# Recognition of a Lentilactobacillus VOC domain by a minibinder

A surface that mixes small nonpolar patches with charged side chains poses an awkward problem: a partner must cover the former without stranding the latter away from water or a complementary group. The site on this VOC domain-containing protein from Lentilactobacillus was such a surface, and its partner was a minibinder of 70 residues. All structures and binding effects described here were computed, not measured.

Target sequence: MNIREIEALNLPVSNLQASLRFYHEVFDLPILELADDVKAARLAKQLLIFSPQEVVNPIEFSVVAKDSVAALESHLANYGVDIKQPAHTVKVMGRDATAIVVADLDDNLITINTYAQKG

Starting binder: GTYKINITKKEFESLLDMLFKKYENDISKFPYGDKFIQNLLEGVKDPEKREELKKYYEKEKEEFLKRAQQ

A model of the two together, with the target as the first chain:
């Protein structure tokens, strides 16, 4: 068996149109239409596949941002994003990251990790 | 680059109900929800629908704030 990387993540949402806009505007992700009218957001080589549900059982996942922490904080504030945990230091695979935990409309939790930028 | 949406009135009403329930237990966070709704309304594709939903939201927001401040 030769499994490589995560190809896609099913993201439960209660309001598809609102969540498409949230992920496009807040995370700057292109929106794609897949077969059978399924909507997804492209996250680098991976997909966030939107799964409409009447009752959402939220998930948690992490992403990497290349922005400075200050730029990220300003962007999140500008879009009125629900910040569950403000910027803090964590270790990820031995590297120091600054993490911010945010929630989408359905309380799916996204940890946004940034790594030190060199000037 | 805004993503234009085609949200129905029924879908928008459902979204508002969900958000108001979320913030009635923590009114100090409502400005975040309000900012999101204003941004979402700017992304509604049909201008006539956009104005209809905007008026509906402002009326519902006024009622929500009165209720939450008692």
């Amino acid at each position: 068996m030769n499994i490589r990387e995560i190809e896609a993540l099913n993201l439960p949402v209660s309001n598809l149109q609102a969540s498409l806009r949230f992920y496009h505007e807040v995370f700057d992700l292109p929106i794609l239409e897949l077969a059978d009218d399924v909507k997804a957001a492209r996250l680098a080589k991976q997909l966030l596949i939107f799964s409409p549900q009447e009752v959402v059982n939220p998930i948690e996942f992490s992403v990497v941002a290349k922005d400075s922490v200050a730029a990220l904080e300003s962007h999140l504030a500008n879009y009125g994003v629900d910040i569950k945990q403000p910027a803090h230091t964590v270790k990820v695979m031995g590297r120091d990251a600054t993490a911010i935990v945010v929630a989408d409309l359905d309380d799916n939790l996204i940890t946004i990790n940034t790594y030190a930028q060199k000037g | 680059g805004t993503y234009k949406i085609n949200i129905t009135k029924k879908e928008f009403e459902s979204l508002l109900d969900m958000l108001f329930k979320k913030y009635e237990n923590d009114i100090s966070k409502f400005p975040y929800g309000d900012k999101f709704i204003q941004n979402l309304l700017e992304g509604v594709k049909d201008p006539e629908k956009r104005e209809e939903l905007k008026k509906y939201y402002e009326k519902e927001k006024e009622e929500f704030l009165k209720r939450a401040q008692q």

Initially, the binder's N-terminal loop lay along the target helix bearing Q17, R21 and H24. Its first helix met target N15, A18 and L105 and the acidic pair D82 and D107, while its second helix covered target F22 and G80.

Each design was made from, and compared with, the best so far, called the parent sequence. Residues below belong to the binder unless assigned to the target.

## The second helix and the loop before it

The first design combined Y to L at position 32 with E to Y at position 42, and interaction with the target was predicted to be favoured. L32 rested on target G80, as the tyrosine had, while position 42 still only grazed target R21. L40 gained contact with that arginine, and K35 lost a hydrogen bond to the backbone of target N78. A smaller side chain may have fitted better against the glycine, but neither mutation was tested alone. Both were kept.

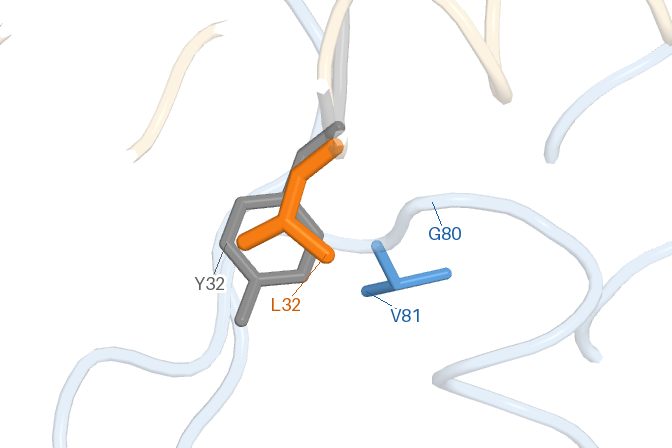
Y to L at position 32 beside target G80 and V81, with the old side chain gray, the new one orange and target residues blue. Each close-up shows one of several predicted models, with close polar atoms joined by dashes; the discussion ignores those that don't recur across predictions.

Under D to E at position 26, predicted affinity went down sharply. This loop aspartate had made no lasting contact, whereas the longer glutamate came near target D82, suggesting repulsion between the carboxylates. The binder shifted, and Y3 lost its contacts with target R21, H24 and E25. The aspartate stayed.

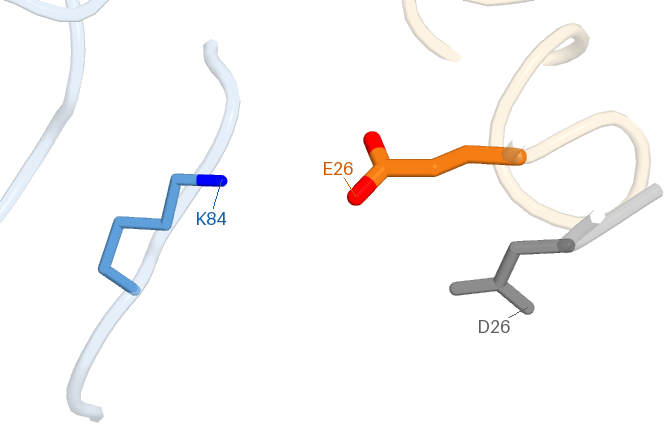
D to E at position 26, shown with target K84.

## The N-terminal loop and the target helix

As a result of K to L at position 4, computed affinity increased. Neither side chain engaged the target steadily, so direct contacts did not explain the gain, although nearby T2 acquired a hydrogen bond to target R21. L4 entered the parent sequence.

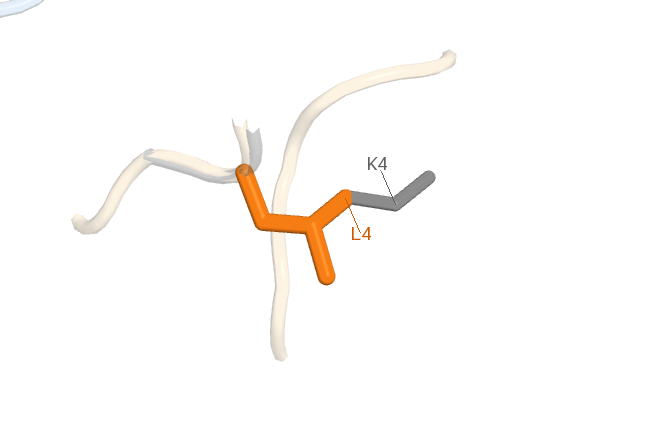
K to L at position 4, with no target residue near enough to draw.

According to the structural model, I to M at position 7 together with G to K at position 43 greatly decreased binding. Both positions had been at the fringe of the interface. Now M7 lay against target R21, and K43, in the second helix, formed a salt bridge with target E25 and a hydrogen bond with target Y79. However, the binder moved, and T2 and Y3 lost their hydrogen bonds to target R21. The new interactions apparently did not repay that loss, and the pair was discarded.

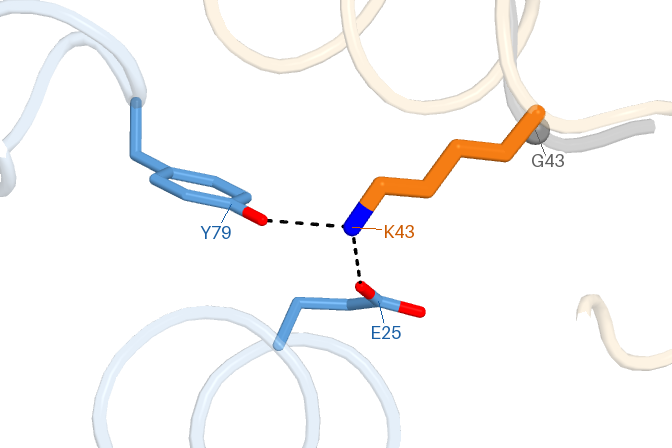
G to K at position 43 near target E25 and Y79, with the old binder superimposed on the new pose.

## The helical faces over target A18, F22 and L105

The next design carried E to Y at position 11, F to L at position 36 and L to Y at position 40, and interaction was predicted to be strongly disfavoured. In the parent sequence, E11 made a backbone hydrogen bond with target N15, F36 covered target F22 and L105, and L40 met target A18 and R21. The variant could not be placed reliably on the target. Redistributing bulk along the second helix may have spoiled the fit, and none of these mutations was kept.

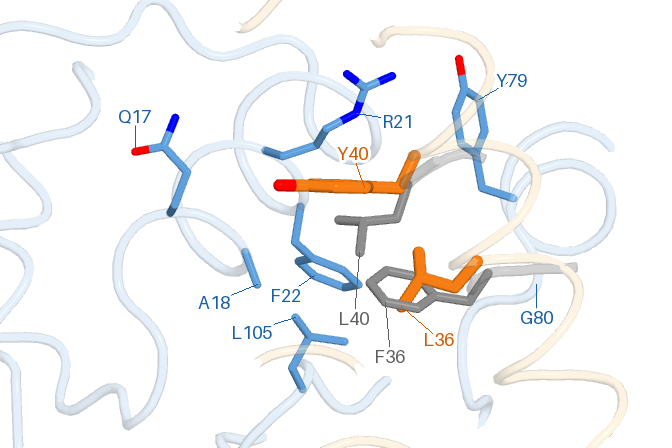
F to L at position 36 and L to Y at position 40, among target residues including A18, R21, F22 and L105.

Under T to R at position 2, K to F at position 22 and L to F at position 40, expected affinity fell steeply. No dependable bound arrangement emerged. T2 had hydrogen bonded to target R21 and E25, and K22 had formed salt bridges with target D82 and D107. Phenylalanine could not compensate those acids, a plausible cost, though crowding at position 40 was also possible. The parent sequence stood.

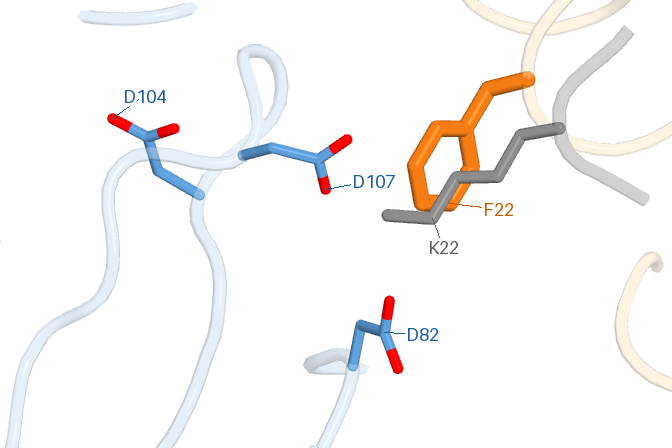
K to F at position 22 beside target D82, D104 and D107.

As a result of I to M at position 7, M to L at position 18 and F to Y at position 36, modelled affinity increased. Where I7 had only brushed target N15 and Q17, M7 settled on the methyl side chain of target A18. L18 preserved the contact with target L105. Y36 stayed on target F22 but left target L105, which L15 now reached. The gain may have reflected better shared nonpolar packing, and all three were carried forward. M7 had also appeared in a rejected design, so its own contribution remained uncertain.

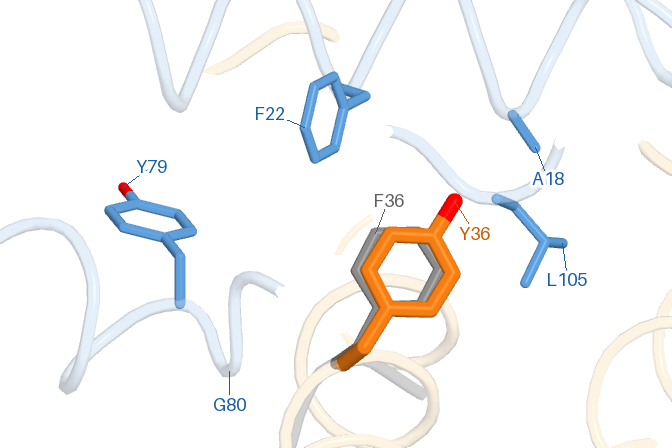
F to Y at position 36 among target A18, F22, Y79, G80 and L105.

The model indicated that S to D at position 14 greatly decreased binding. The serine, in the first helix, had no stable partner, and the aspartate scarcely reached target N15. Farther away, K29 gained a salt bridge with target D82, while Y3 lost contacts with target R21, H24 and E25. Local contacts offered little explanation for this rearrangement. S14 was retained.

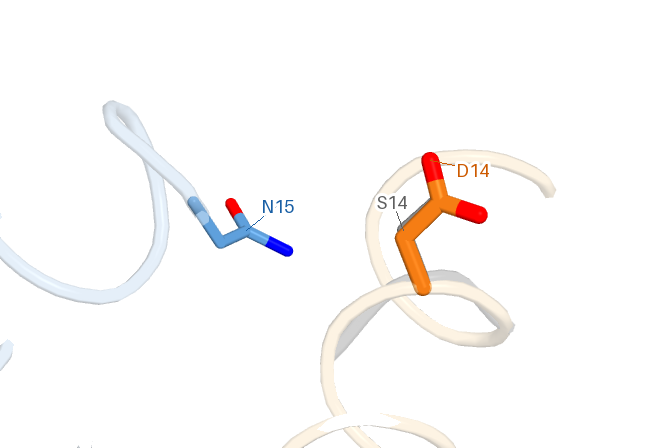
S to D at position 14 near target N15, with the old binder superimposed on the new pose.

## The target loops at G80 and L105

With L to V at position 32, interaction was predicted to be favoured. Valine kept the contact with target G80, and Y36 now reached that glycine too, although contacts of E11 with target N15 and L15 with target A18 lapsed. Glycine leaves its backbone open to close approach, and the shorter valine probably let the second helix take advantage of this. V32 joined the parent sequence.

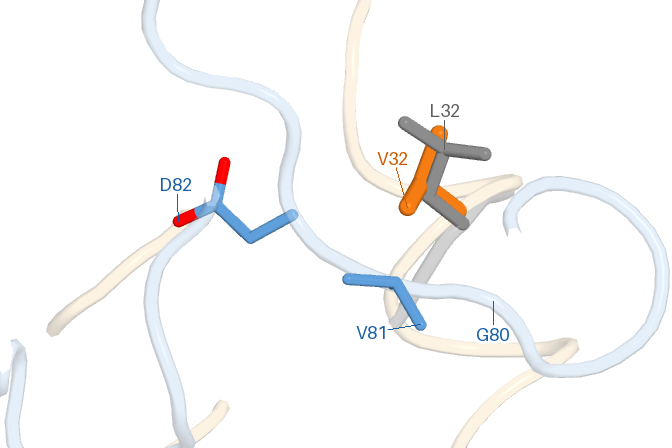
L to V at position 32 beside target G80, V81 and D82.

Under L to F at position 18 and L to I at position 40, computed affinity dropped markedly. The leucines had covered target L105 and A18, respectively, and the variant had no well-defined placement. Either the larger ring or isoleucine's branching near the backbone could have disturbed the fit despite remaining nonpolar. Both leucines stayed.

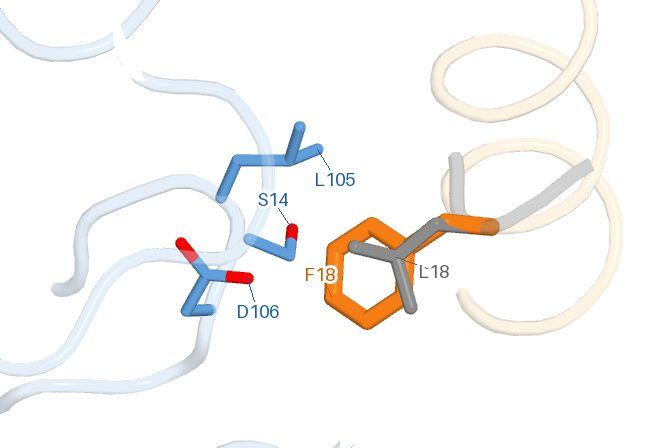
L to F at position 18, overlaid on the earlier pose near target S14, L105 and D106.

As a result of T to I at position 2 and V to R at position 32, predicted affinity decreased greatly. R32 exchanged packing against target G80 for a salt bridge with target D82 and a hydrogen bond to the backbone of target I83. I2, lacking a hydroxyl, gave up the hydrogen bond to target R21, and Y3 lost its hold on target R21 and H24. Again a new salt bridge seemed not to offset a disturbed loop, and the design was set aside.

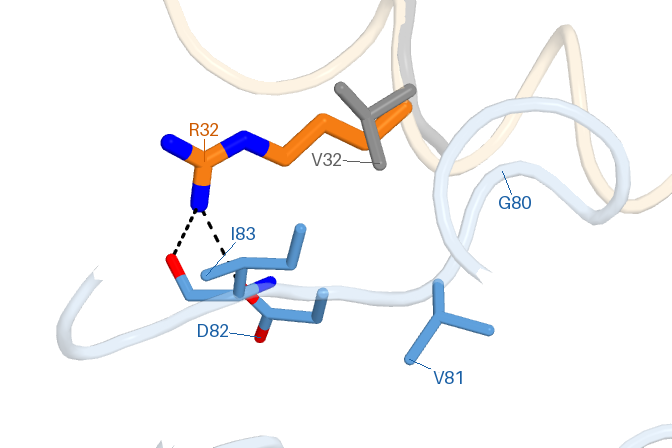
V to R at position 32 beside target G80, V81, D82 and I83.

According to the model, I to L at position 5 with Y to H at position 36 severely weakened binding. I5 had lain against target Q17 and R21, and Y36 against target F22 and G80. The smaller, more polar histidine may have covered that patch poorly, but without a trustworthy complex the cause was unresolved. Neither mutation was adopted.

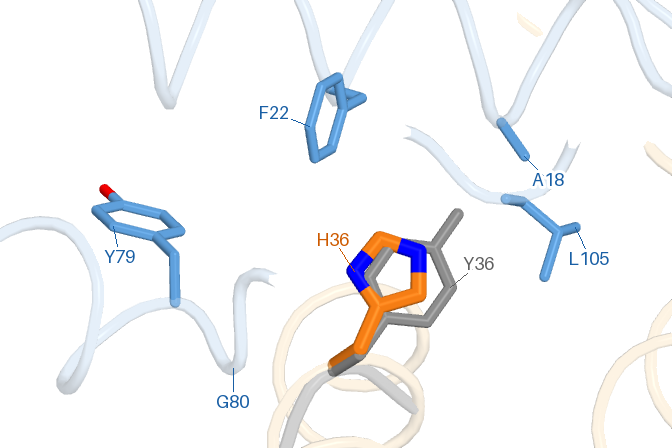
Y to H at position 36, overlaid on the earlier pose near target A18, F22, Y79, G80 and L105.

## The first helix and loop around target N15 and Q17

With L to Q at position 15, L to H at position 18 and Y to W at position 42, interaction was expected to be strongly disfavoured. Position 15 moved from target N15 and L105 to target A18. H18 still touched target L105 and added a hydrogen bond to its backbone, while W42 lost the tyrosine's marginal contact with target R21. T2 and Y3 also lost hydrogen bonds to that arginine. Polar groups were perhaps poor substitutes for leucine around target L105, and the parent sequence was unchanged.

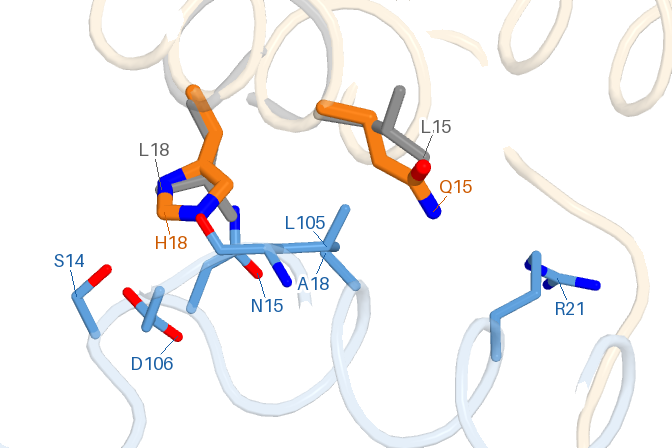
L to H at position 18 and L to Q at position 15 near target N15, A18 and L105, with the old binder superimposed on the new pose.

Under T to D at position 2, L to N at position 15 and L to P at position 19, modelled affinity went far down. The mutations replaced a hydrogen-bond partner of target R21, a leucine covering target N15 and L105, and another that only skirted target L105. No credible complex was obtained. Proline, which lacks a backbone NH, may also have disrupted the first helix. All three were dropped.

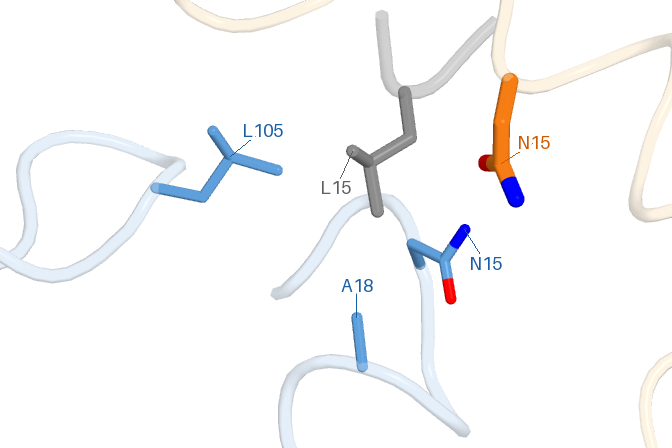
L to N at position 15, overlaid on the earlier pose near target N15, A18 and L105.

As a result of N to S at position 6, computed affinity decreased steeply. N6 had made a backbone hydrogen bond with target Q17, whereas serine merely grazed target R21. T2 and Y3 lost hydrogen bonds as well, suggesting that asparagine had helped to position the loop. It was retained.

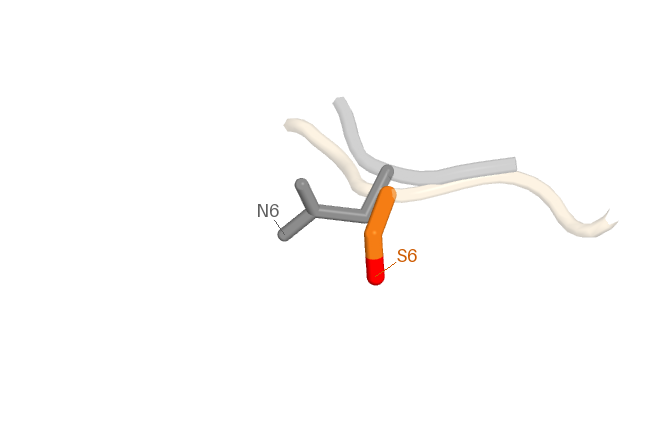
N to S at position 6, with the old binder superimposed on the new pose and no target residue near enough to draw.

In the structural model, E to G at position 11 greatly decreased binding. E11 by then hardly touched target N15, so contacts did not explain why the variant found no reliable placement. Glycine's flexibility may have destabilised the first helix, and the mutation was rejected.

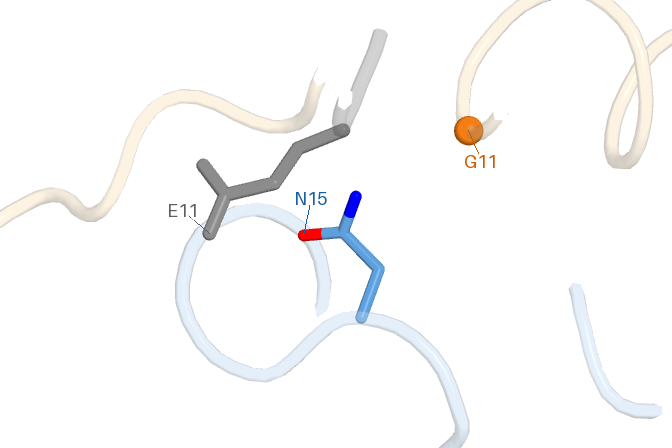
E to G at position 11, overlaid on the earlier pose near target N15.

## The interface as a whole

The best design overall carried L4, M7, L18, V32, Y36 and Y42, and was predicted to bind far better than the starting sequence.

Final binder: GTYLINMTKKEFESLLDLLFKKYENDISKFPVGDKYIQNLLYGVKDPEKREELKKYYEKEKEEFLKRAQQ

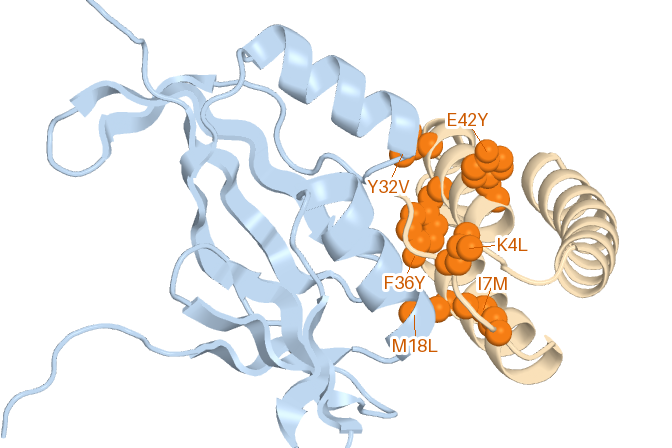
The final complex, with the target pale blue, the binder pale orange and side chains that differ from the start as orange spheres.

The predictions favoured an N-terminal loop held along the target helix: T2 hydrogen bonded to target R21, aromatic Y3 against target L20, R21, H24 and I31, and I5 and N6 beside target Q17. They also favoured aliphatic cover for target A18 from M7 and L40, and for target L105 from L15 and L18. A compact nonpolar residue at position 32 suited target G80, phenylalanine or tyrosine at position 36 suited target F22, and cationic K22 complemented target D82 and D107.

Single mutations argued against glutamate at position 26, aspartate at 14, serine at 6 and glycine at 11. Less certainly, combined mutations argued against polar residues at 15 and 18, rings at 18 and 40, and proline in the first helix. Above all, the predictions favoured preserving the contacts around Y3 over gaining salt bridges elsewhere.